The target is the XisI protein from Bacteroidota.

Target sequence: MEKIKQYQQIIASTLKEYATSNVPGMEDEVLLDFENNHFQLVTVGWNDGKYLFLPLFHLDIKPDGKIWLMVNNTDVRIAEVLVTKGVPRMDIVLGFQPQAIREYSDYAAA

Starting minibinder sequence: MTAFEKIFQKQVELLKKLLEIEGKDNPVVAQILKRLEAEAGKPDIELFNIGMNVLGNFGAELQDEIEKVQEEYLEYLKSQ

A model of the two together, with the target as the first chain:
């Protein structure tokens, strides 16, 4: 299995694992675009009389095969979860950080 | 308090300000703030990163203050 397909399956299974809404009125939805390598977990619904639409995770796989973490709005250490599932740290980029900060990270800068 | 602990506390204060702006009804901001407060005595770089991501996603009104925290964190990283 080529690296990109392996990472697609790791990301998809991870997002499904965390799609477990316990909040009344909210539904966690896994959005998988294998063609363009965009992967998202969102929560959406009516809770306590309020309509909410919130991204929980957003990950991209870039053409070079690296995984870019663009959104983590949870307390889950999803970059470390990916590492435990076999993704090398140097294949993960914390895309929400400015590039100068990424150069001091244990993850890849780009 | 270490340099990183001070930076972590500044992030916590920004999340408190963000929660006031977003109202008590943003469950992402509220949940992340609660988690970061519980960990403030033993700050974790991964939780710090999560907090900065939340500030980036919701904190447009606090951009100048967020940039100050990012600059302090960069200076901390350069000193390591």
């Amino acid at each position: 299995m080529e690296k990109i397909k392996q990472y697609q399956q790791i990301i998809a299974s991870t997002l499904k694992e965390y799609a477990t809404s316990n909040v009344p009125g909210m539904e966690d939805e896994v959005l998988l675009d294998f063609e363009n390598n965009h992967f998202q977990l969102v929560t959406v619904g009516w809770n306590d009389g309020k309509y909410l639409f919130l991204p929980l995770f957003h990950l991209d796989i870039k053409p070079d095969g690296k995984i870019w973490l663009m959104v983590n709005n949870t307390d889950v250490r999803i970059a470390e979860v990916l590492v435990t599932k076999g993704v090398p740290r140097m294949d993960i980029v914390l895309g929400f950080q400015p590039q100068a900060i990424r150069e001091y990270s244990d993850y890849a800068a780009a | 308090m270490t340099a990183f602990e001070k930076i972590f506390q500044k992030q916590v204060e920004l999340l408190k300000k963000l929660l006031e702006i977003e109202g008590k009804d943003n469950p992402v901001v509220a949940q992340i703030l609660k988690r970061l407060e519980a960990e403030a005595g033993k700050p974790d770089i991964e939780l710090f990163n999560i907090g900065m991501n939340v500030l980036g996603n919701f904190g447009a009104e606090l951009q100048d203050e967020i940039e100050k925290v990012q600059e302090e964190y960069l200076e901390y990283l350069k000193s390591q």

All structures and effects on binding described here are computed predictions, not measurements.

## Design 1: I32L + L47A

What I32L + L47A produces is weaker predicted binding than that of the starting binder, which remains the template. In binder helix 2, I32 rests against the target's loop residues T74 and D75, whereas leucine only grazes D75. In helix 3, L47 lightly touches target D75 and R77, and alanine keeps just the touch on R77. Binder P27 and V54 also lose contact with target L54 and N73, respectively. Isoleucine, which branches nearer the backbone, may fit this loop better, but the two mutations cannot be judged separately.

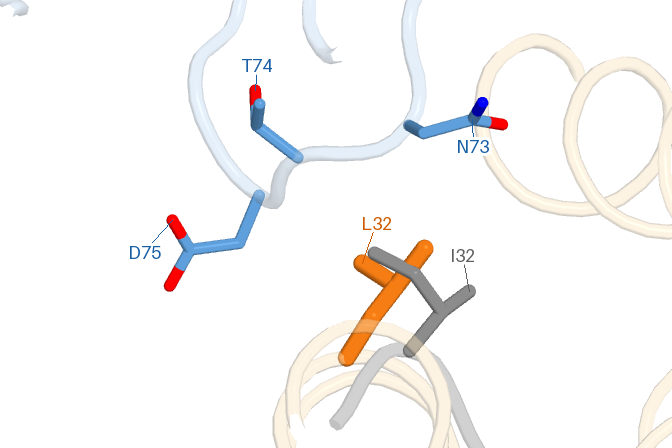
I32L beside target N73, T74 and D75, with the old side chain in gray, the new one in orange and target residues in blue. Throughout, dashed lines are the polar contacts of just the one model drawn; only those that persist from model to model count as bonds in the text.

## Design 2: P27F + D44E

The binder carrying P27F + D44E is predicted to roughly match the template in binding the target. P27, in helix 2, lies against target L52 and L54, and phenylalanine extends that contact to V23, M26 and T43. At binder loop position 44, either acid forms a salt bridge with target R77. The contacts do not explain why the wider footprint brings no net gain, and neither mutation is kept.

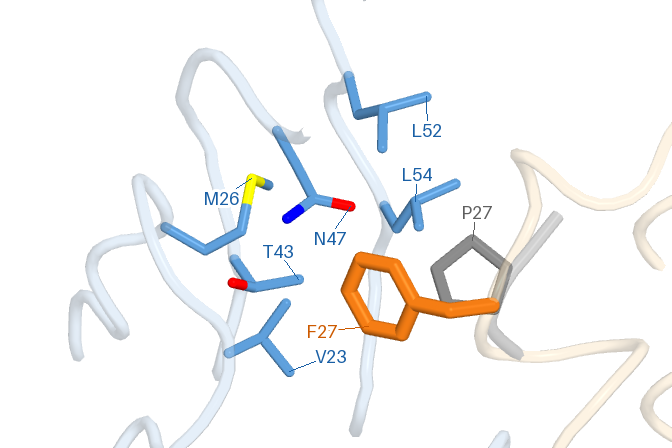
P27F among target V23, M26, T43, L52 and L54.

## Design 3: L74A

When L74A is introduced, the modelled complex is weaker, so leucine stays. L74 projects from binder helix 4 onto a helical patch formed by target A100, I101 and Y104. The alanine variant cannot be placed reliably on the target, so its contacts are unknown. A methyl group is probably too small to cover this nonpolar surface.

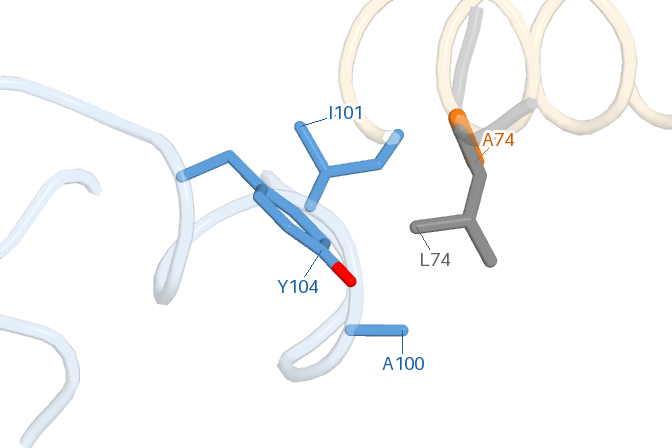
L74A opposite target A100, I101 and Y104.

## Design 4: N53S + G56Q

Predicted affinity after N53S + G56Q is improved. Both positions lie in binder helix 3. N53 hydrogen-bonds to the target backbone at M70 and N72 and touches V71 and F96; the smaller serine retains the N72 bond and the F96 contact. Binder G56 has no stable partner, while glutamine reaches the backbone of target F96 with a hydrogen bond. The gain could reflect that bond, an easier fit at position 53, or both. This design becomes the template.

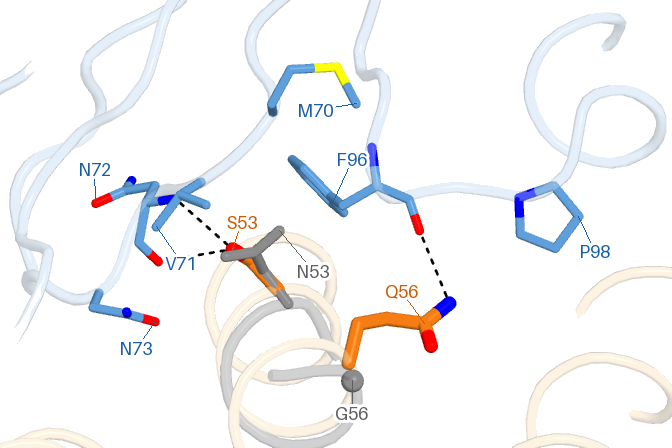
N53S and G56Q with target M70, V71, N72, N73 and F96.

## Design 5: K78D

Once K78D is made, the binder is expected to grip the target more loosely than the template does. K78, in helix 4, leans on target Y104. Aspartate hydrogen-bonds to that tyrosine instead, and binder L47 loses contact with target R77. A short, strongly hydrated carboxylate may be a poor substitute for lysine's long chain against an aromatic residue, even with a new bond. Lysine is retained.

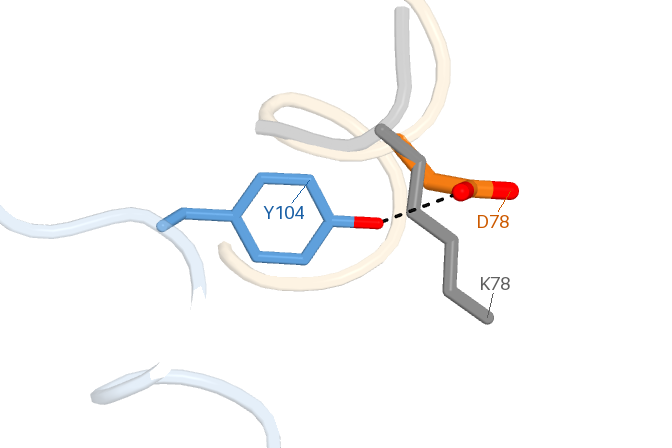
K78D next to target Y104.

## Design 6: V28L + M52N

Engineered into the template, V28L + M52N leaves predicted binding about the same. In helix 2, leucine keeps valine's contacts with target L54 and N73 and adds L56. In helix 3, M52 only skims target F96 and Q97, whereas asparagine hydrogen-bonds to Q97 and the F96 backbone. Meanwhile binder Q56 loses its own bond to that backbone, and binder Q70 trades contact with target P98 for a bond to Q97. Gains and losses appear to cancel, and the template is unchanged.

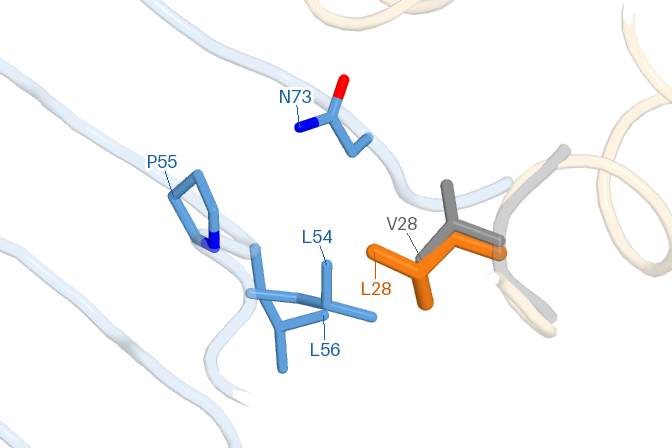
V28L near target L54, P55, L56 and N73.

## Design 7: Q31N + Q70F

Q31N + Q70F produces tighter predicted binding, and both mutations are carried forward. In helix 2, shortening Q31 to asparagine removes a faint contact with target D75. In helix 4, Q70 sits against target P98 and I101, and phenylalanine covers these along with Q97. Binder E46 also comes against target E80. An aromatic ring is a plausible partner for proline and isoleucine, but this pairing does not show which mutation supplies the gain.

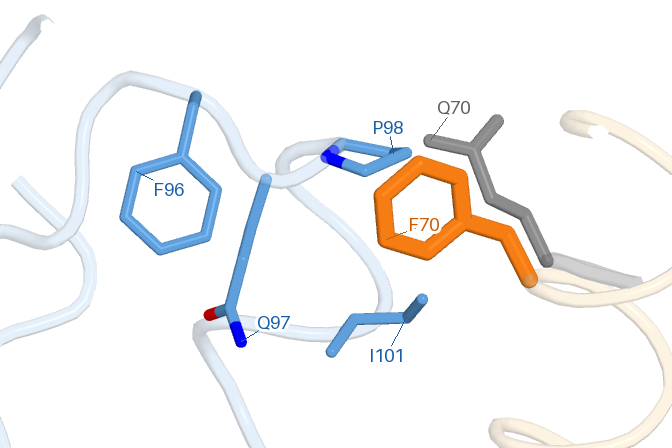
Q70F facing target F96, Q97, P98 and I101.

## Design 8: M52Q + Y73K

The binder carrying M52Q + Y73K falls far short of the template in computed binding and is set aside. Glutamine at 52 firms up methionine's marginal contact with target F96 and hydrogen-bonds to Q97. In helix 4, lysine at 73 touches target I101, as tyrosine does. Farther away, binder E46 and L47 lose their packing against target R77, and E46 also leaves target E80. Those losses, or a charge replacing a ring beside nonpolar I101, may contribute, though the contacts do not clearly account for so large a drop.

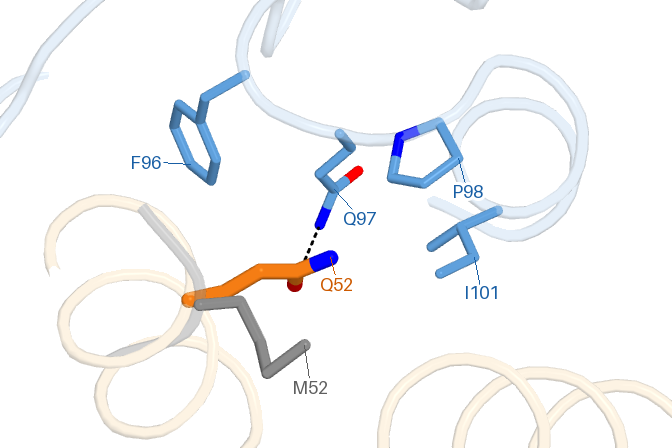
M52Q alongside target F96, Q97, P98 and I101.

## Design 9: I32R + F70L

When I32R + F70L is introduced, the predicted complex is weaker. Binder I32 lies along target N73, T74 and D75. Arginine stays on this loop, adding a hydrogen bond to the N73 backbone and a salt bridge with D75. Leucine at 70 keeps target P98 and I101 but loses Q97, and binder E46, L47 and N57 lose contact with target E80, R77 and N73, respectively. The new polar bonds may not repay the cost of desolvating and ordering arginine, although its effect is not isolated. Neither mutation is kept.

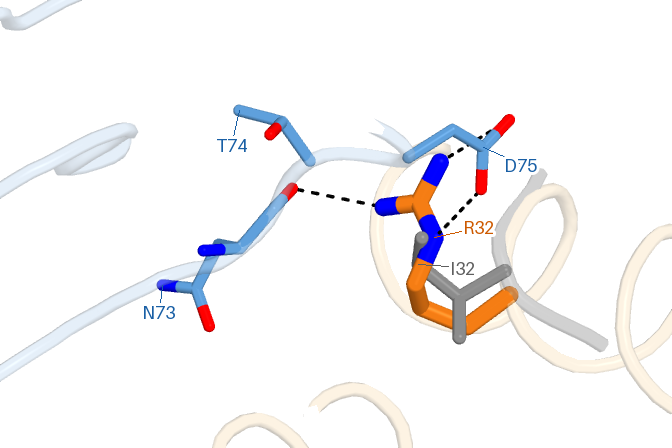
I32R at target N73, T74 and D75.

## Design 10: N57Q

Computed affinity after N57Q is reduced, and the template stands. N57, in binder helix 3, rests against target N73, while glutamine meets V71 instead. The amide group is the same, so the likely fault is length: the extra methylene seems to carry the side chain away from its partner.

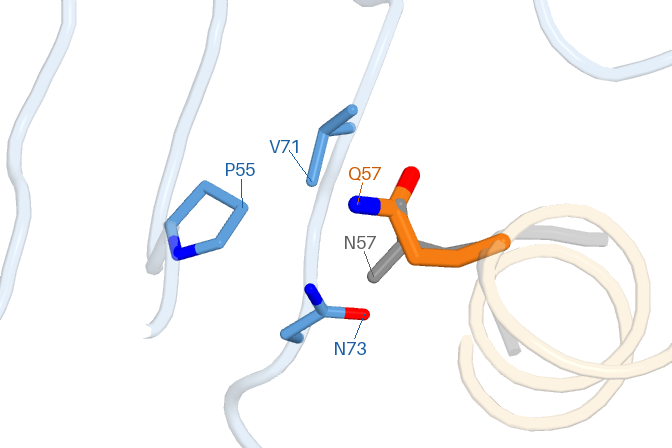
N57Q with target P55, V71 and N73.

## Design 11: N57T

Once N57T is made, the binder is predicted to grip the target more tightly than the template does. Where asparagine simply touches target N73, threonine hydrogen-bonds to it and also sits against P55. Binder N26, I50 and S53 gain contact with target L54, T74 and N72, respectively, while binder E46, L47 and F58 lose it with target E80, R77 and N73. A compact side chain offering both a hydroxyl and a methyl group appears to suit this partly polar, partly nonpolar site. The mutation joins the template.

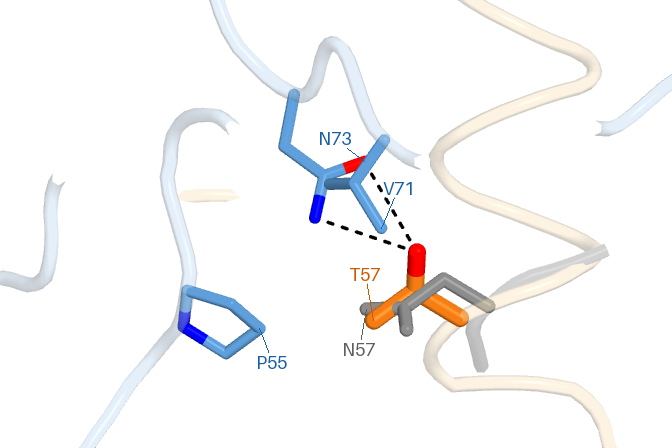
N57T with target P55, V71 and N73.

## Design 12: S53R + L77T

Engineered into the template, S53R + L77T greatly loosens predicted binding and is not kept. Binder S53 nestles against target N72 and F96, hydrogen-bonding to N73 and the N72 backbone, while L77 in helix 4 lies on target Y104. No trustworthy arrangement of the mutant complex emerges. Arginine may be too bulky for the space serine occupies, and threonine may cover the tyrosine poorly; either or both could be responsible.

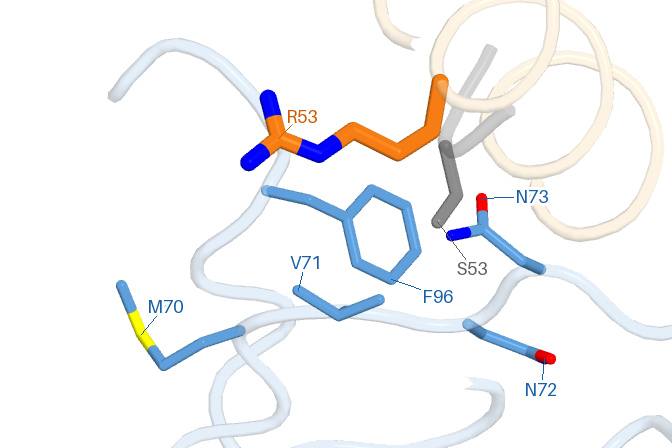
S53R amid target M70, V71, N72, N73 and F96.

## Design 13: I32L + L74I

What I32L + L74I produces is weaker modelled binding, leaving the template as it is. Leucine at 32 holds none of isoleucine's contacts with target N73, T74 and D75. Isoleucine at 74 keeps target A100 and I101 but loses Y104, as does binder K78. Binder N26 also leaves target L54, although binder M52 settles against target F96, Q97 and I101. Each mutation merely moves a branch point, yet contact is lost at both sites, suggesting that shape matters here as well as hydrophobicity.

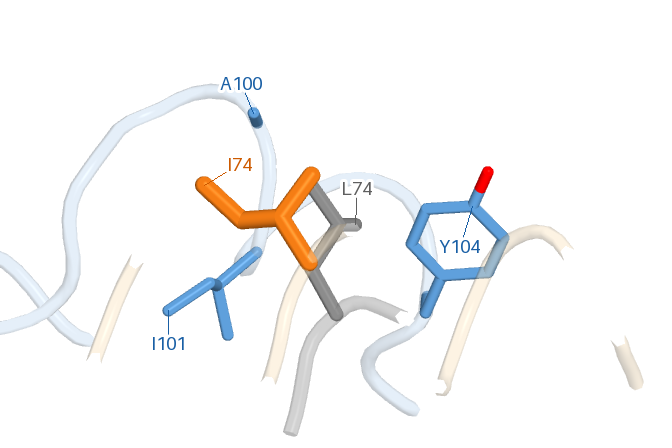
L74I opposite target A100, I101 and Y104.

## Design 14: D25Q + Q56M

The binder carrying D25Q + Q56M is about level with the template in predicted binding. D25, in a binder loop, forms a salt bridge with target K50 but sits near the like charge of target D48. Glutamine removes both the attraction and the repulsion while still touching K50. Methionine at 56 gives up the hydrogen bond to the target F96 backbone, as binder M52 gains contact with F96 and Q97. These exchanges may offset one another. Neither mutation is adopted.

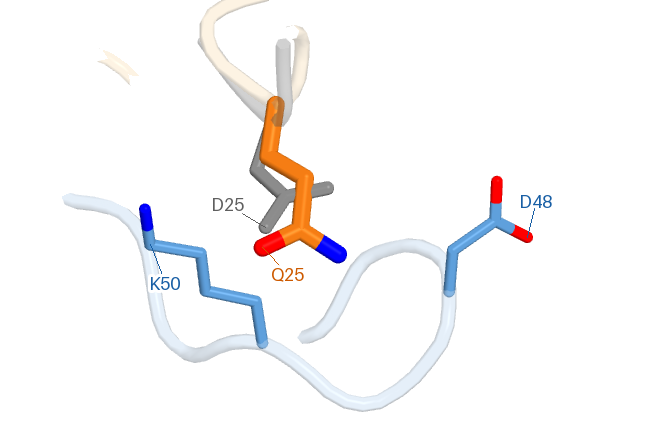
D25Q beside target D48 and K50.

## Design 15: L77I

When L77I is introduced, the complex is predicted to be about as tight as before. Isoleucine preserves leucine's contact with target Y104 and also reaches I101, to no evident benefit. This helix 4 position seems to accept either branching pattern in a nonpolar side chain of this size. The template keeps leucine.

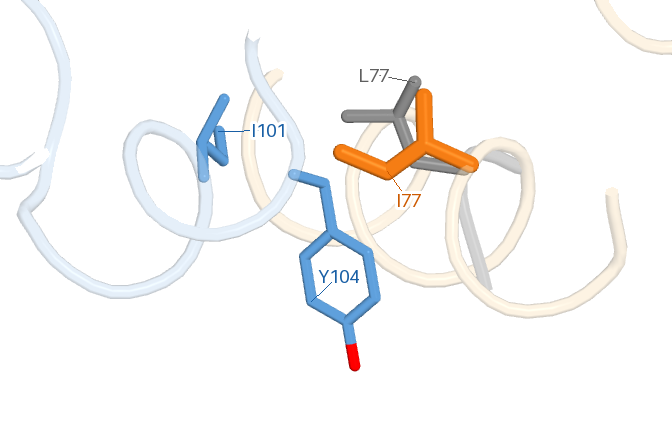
L77I near target I101 and Y104.

## Design 16: F58M

Predicted affinity after F58M is reduced, so phenylalanine stays. F58, in binder helix 3, covers the target's strand residues L54 and P55, whereas methionine only brushes L54. Binder N26 and P27 also lose target L54, and binder D25 no longer lies against target K50, though binder T57 gains packing with target N73. The broad, rigid ring may seat this whole side of the interface in a way that a flexible chain cannot.

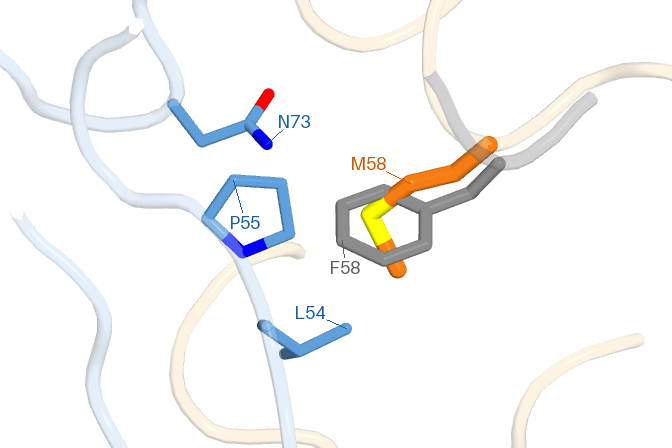
F58M facing target L54, P55 and N73.

## Design 17: I50T + F70L

Once I50T + F70L is made, the binder is expected to hold the target about as tightly as the template does. I50, in helix 3, contacts target T74 and D75; threonine contacts N73 and T74 and hydrogen-bonds to the T74 backbone. Leucine at 70 again keeps target P98 and I101 and loses Q97. Its tolerance here points toward I32R as the liability in design 9, unless I50T is compensating. The template is unchanged.

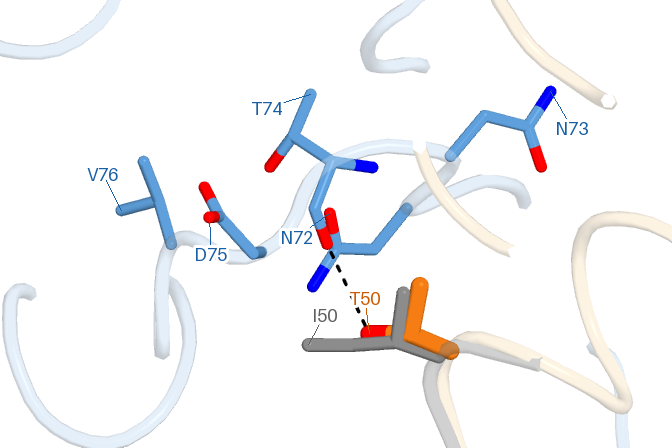
I50T along target N72, N73, T74, D75 and V76.

## Design 18: L47V + I50V

Engineered into the template, L47V + I50V roughly preserves computed binding. Valine at 47 loses leucine's slight touch on target R77, and valine at 50 keeps T74 but not D75. Binder I32 also loses target D75, while binder M52 gains target F96 and Q97. Modest trimming of these helix 3 side chains appears tolerable, but it brings no advantage and is not carried forward.

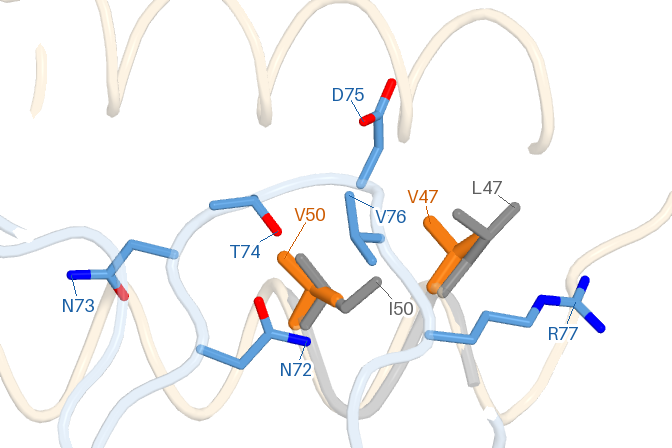
L47V and I50V beside the target segment from N72 to R77.

## Design 19: D25S + F70Q

D25S + F70Q produces essentially unaltered predicted binding, and the template stands. Serine at 25 still touches target K50, without the salt bridge or the like charge near target D48. Glutamine, the original residue at 70, keeps target P98 and I101 and loses Q97. Unless serine masks a loss, the aromatic ring is dispensable here, which cautions against crediting Q70F alone for design 7.

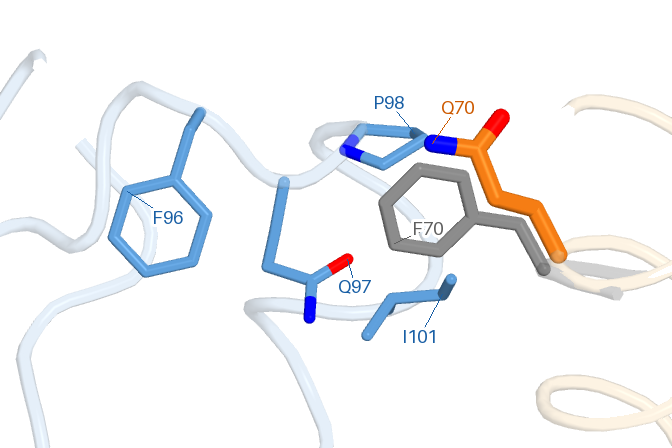
F70Q facing target F96, Q97, P98 and I101.

## The resulting binder

The best design overall is design 11, which carries Q31N + N53S + G56Q + N57T + Q70F. It is predicted to bind far better than the starting binder, and its interface is modelled with confidence.

Final sequence: MTAFEKIFQKQVELLKKLLEIEGKDNPVVANILKRLEAEAGKPDIELFNIGMSVLQTFGAELQDEIEKVFEEYLEYLKSQ

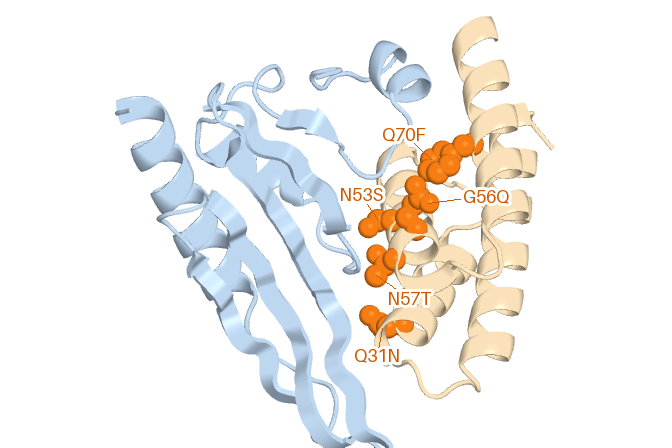
The whole final complex, with the target in pale blue, the binder in pale orange and side chains that differ from the start as orange spheres.

## What the predictions favor

At the polar center of the interface, the predictions favor compact hydrogen-bonding side chains on binder helix 3, facing target N72 and N73. Threonine at 57 is the clearest case, outperforming asparagine, which in turn outperforms glutamine. Serine at 53 and glutamine at 56 are favored as a pair, although the latter's bond to the target F96 backbone appears replaceable.

On either side, they favor well-fitted nonpolar contact. Binder F58 covers target L54 and P55, and binder L74 spans target A100, I101 and Y104, with leucine or isoleucine at 77 and lysine at 78 also lying against that tyrosine. Isoleucine appears preferable at binder position 32, along the target loop from N73 to D75, though its replacements all come with a second mutation. Binder positions 25, 27, 28, 44, 50 and 70 are more permissive in the combinations tried.

The single mutations to avoid are N57Q, F58M, L74A and K78D. The largest predicted losses come from M52Q + Y73K and S53R + L77T, each of which brings a positive charge to an uncharged site, though neither isolates that cause. Extra contacts or hydrogen bonds do not by themselves improve predicted binding; this target seems to reward side chains whose length and shape fit the site.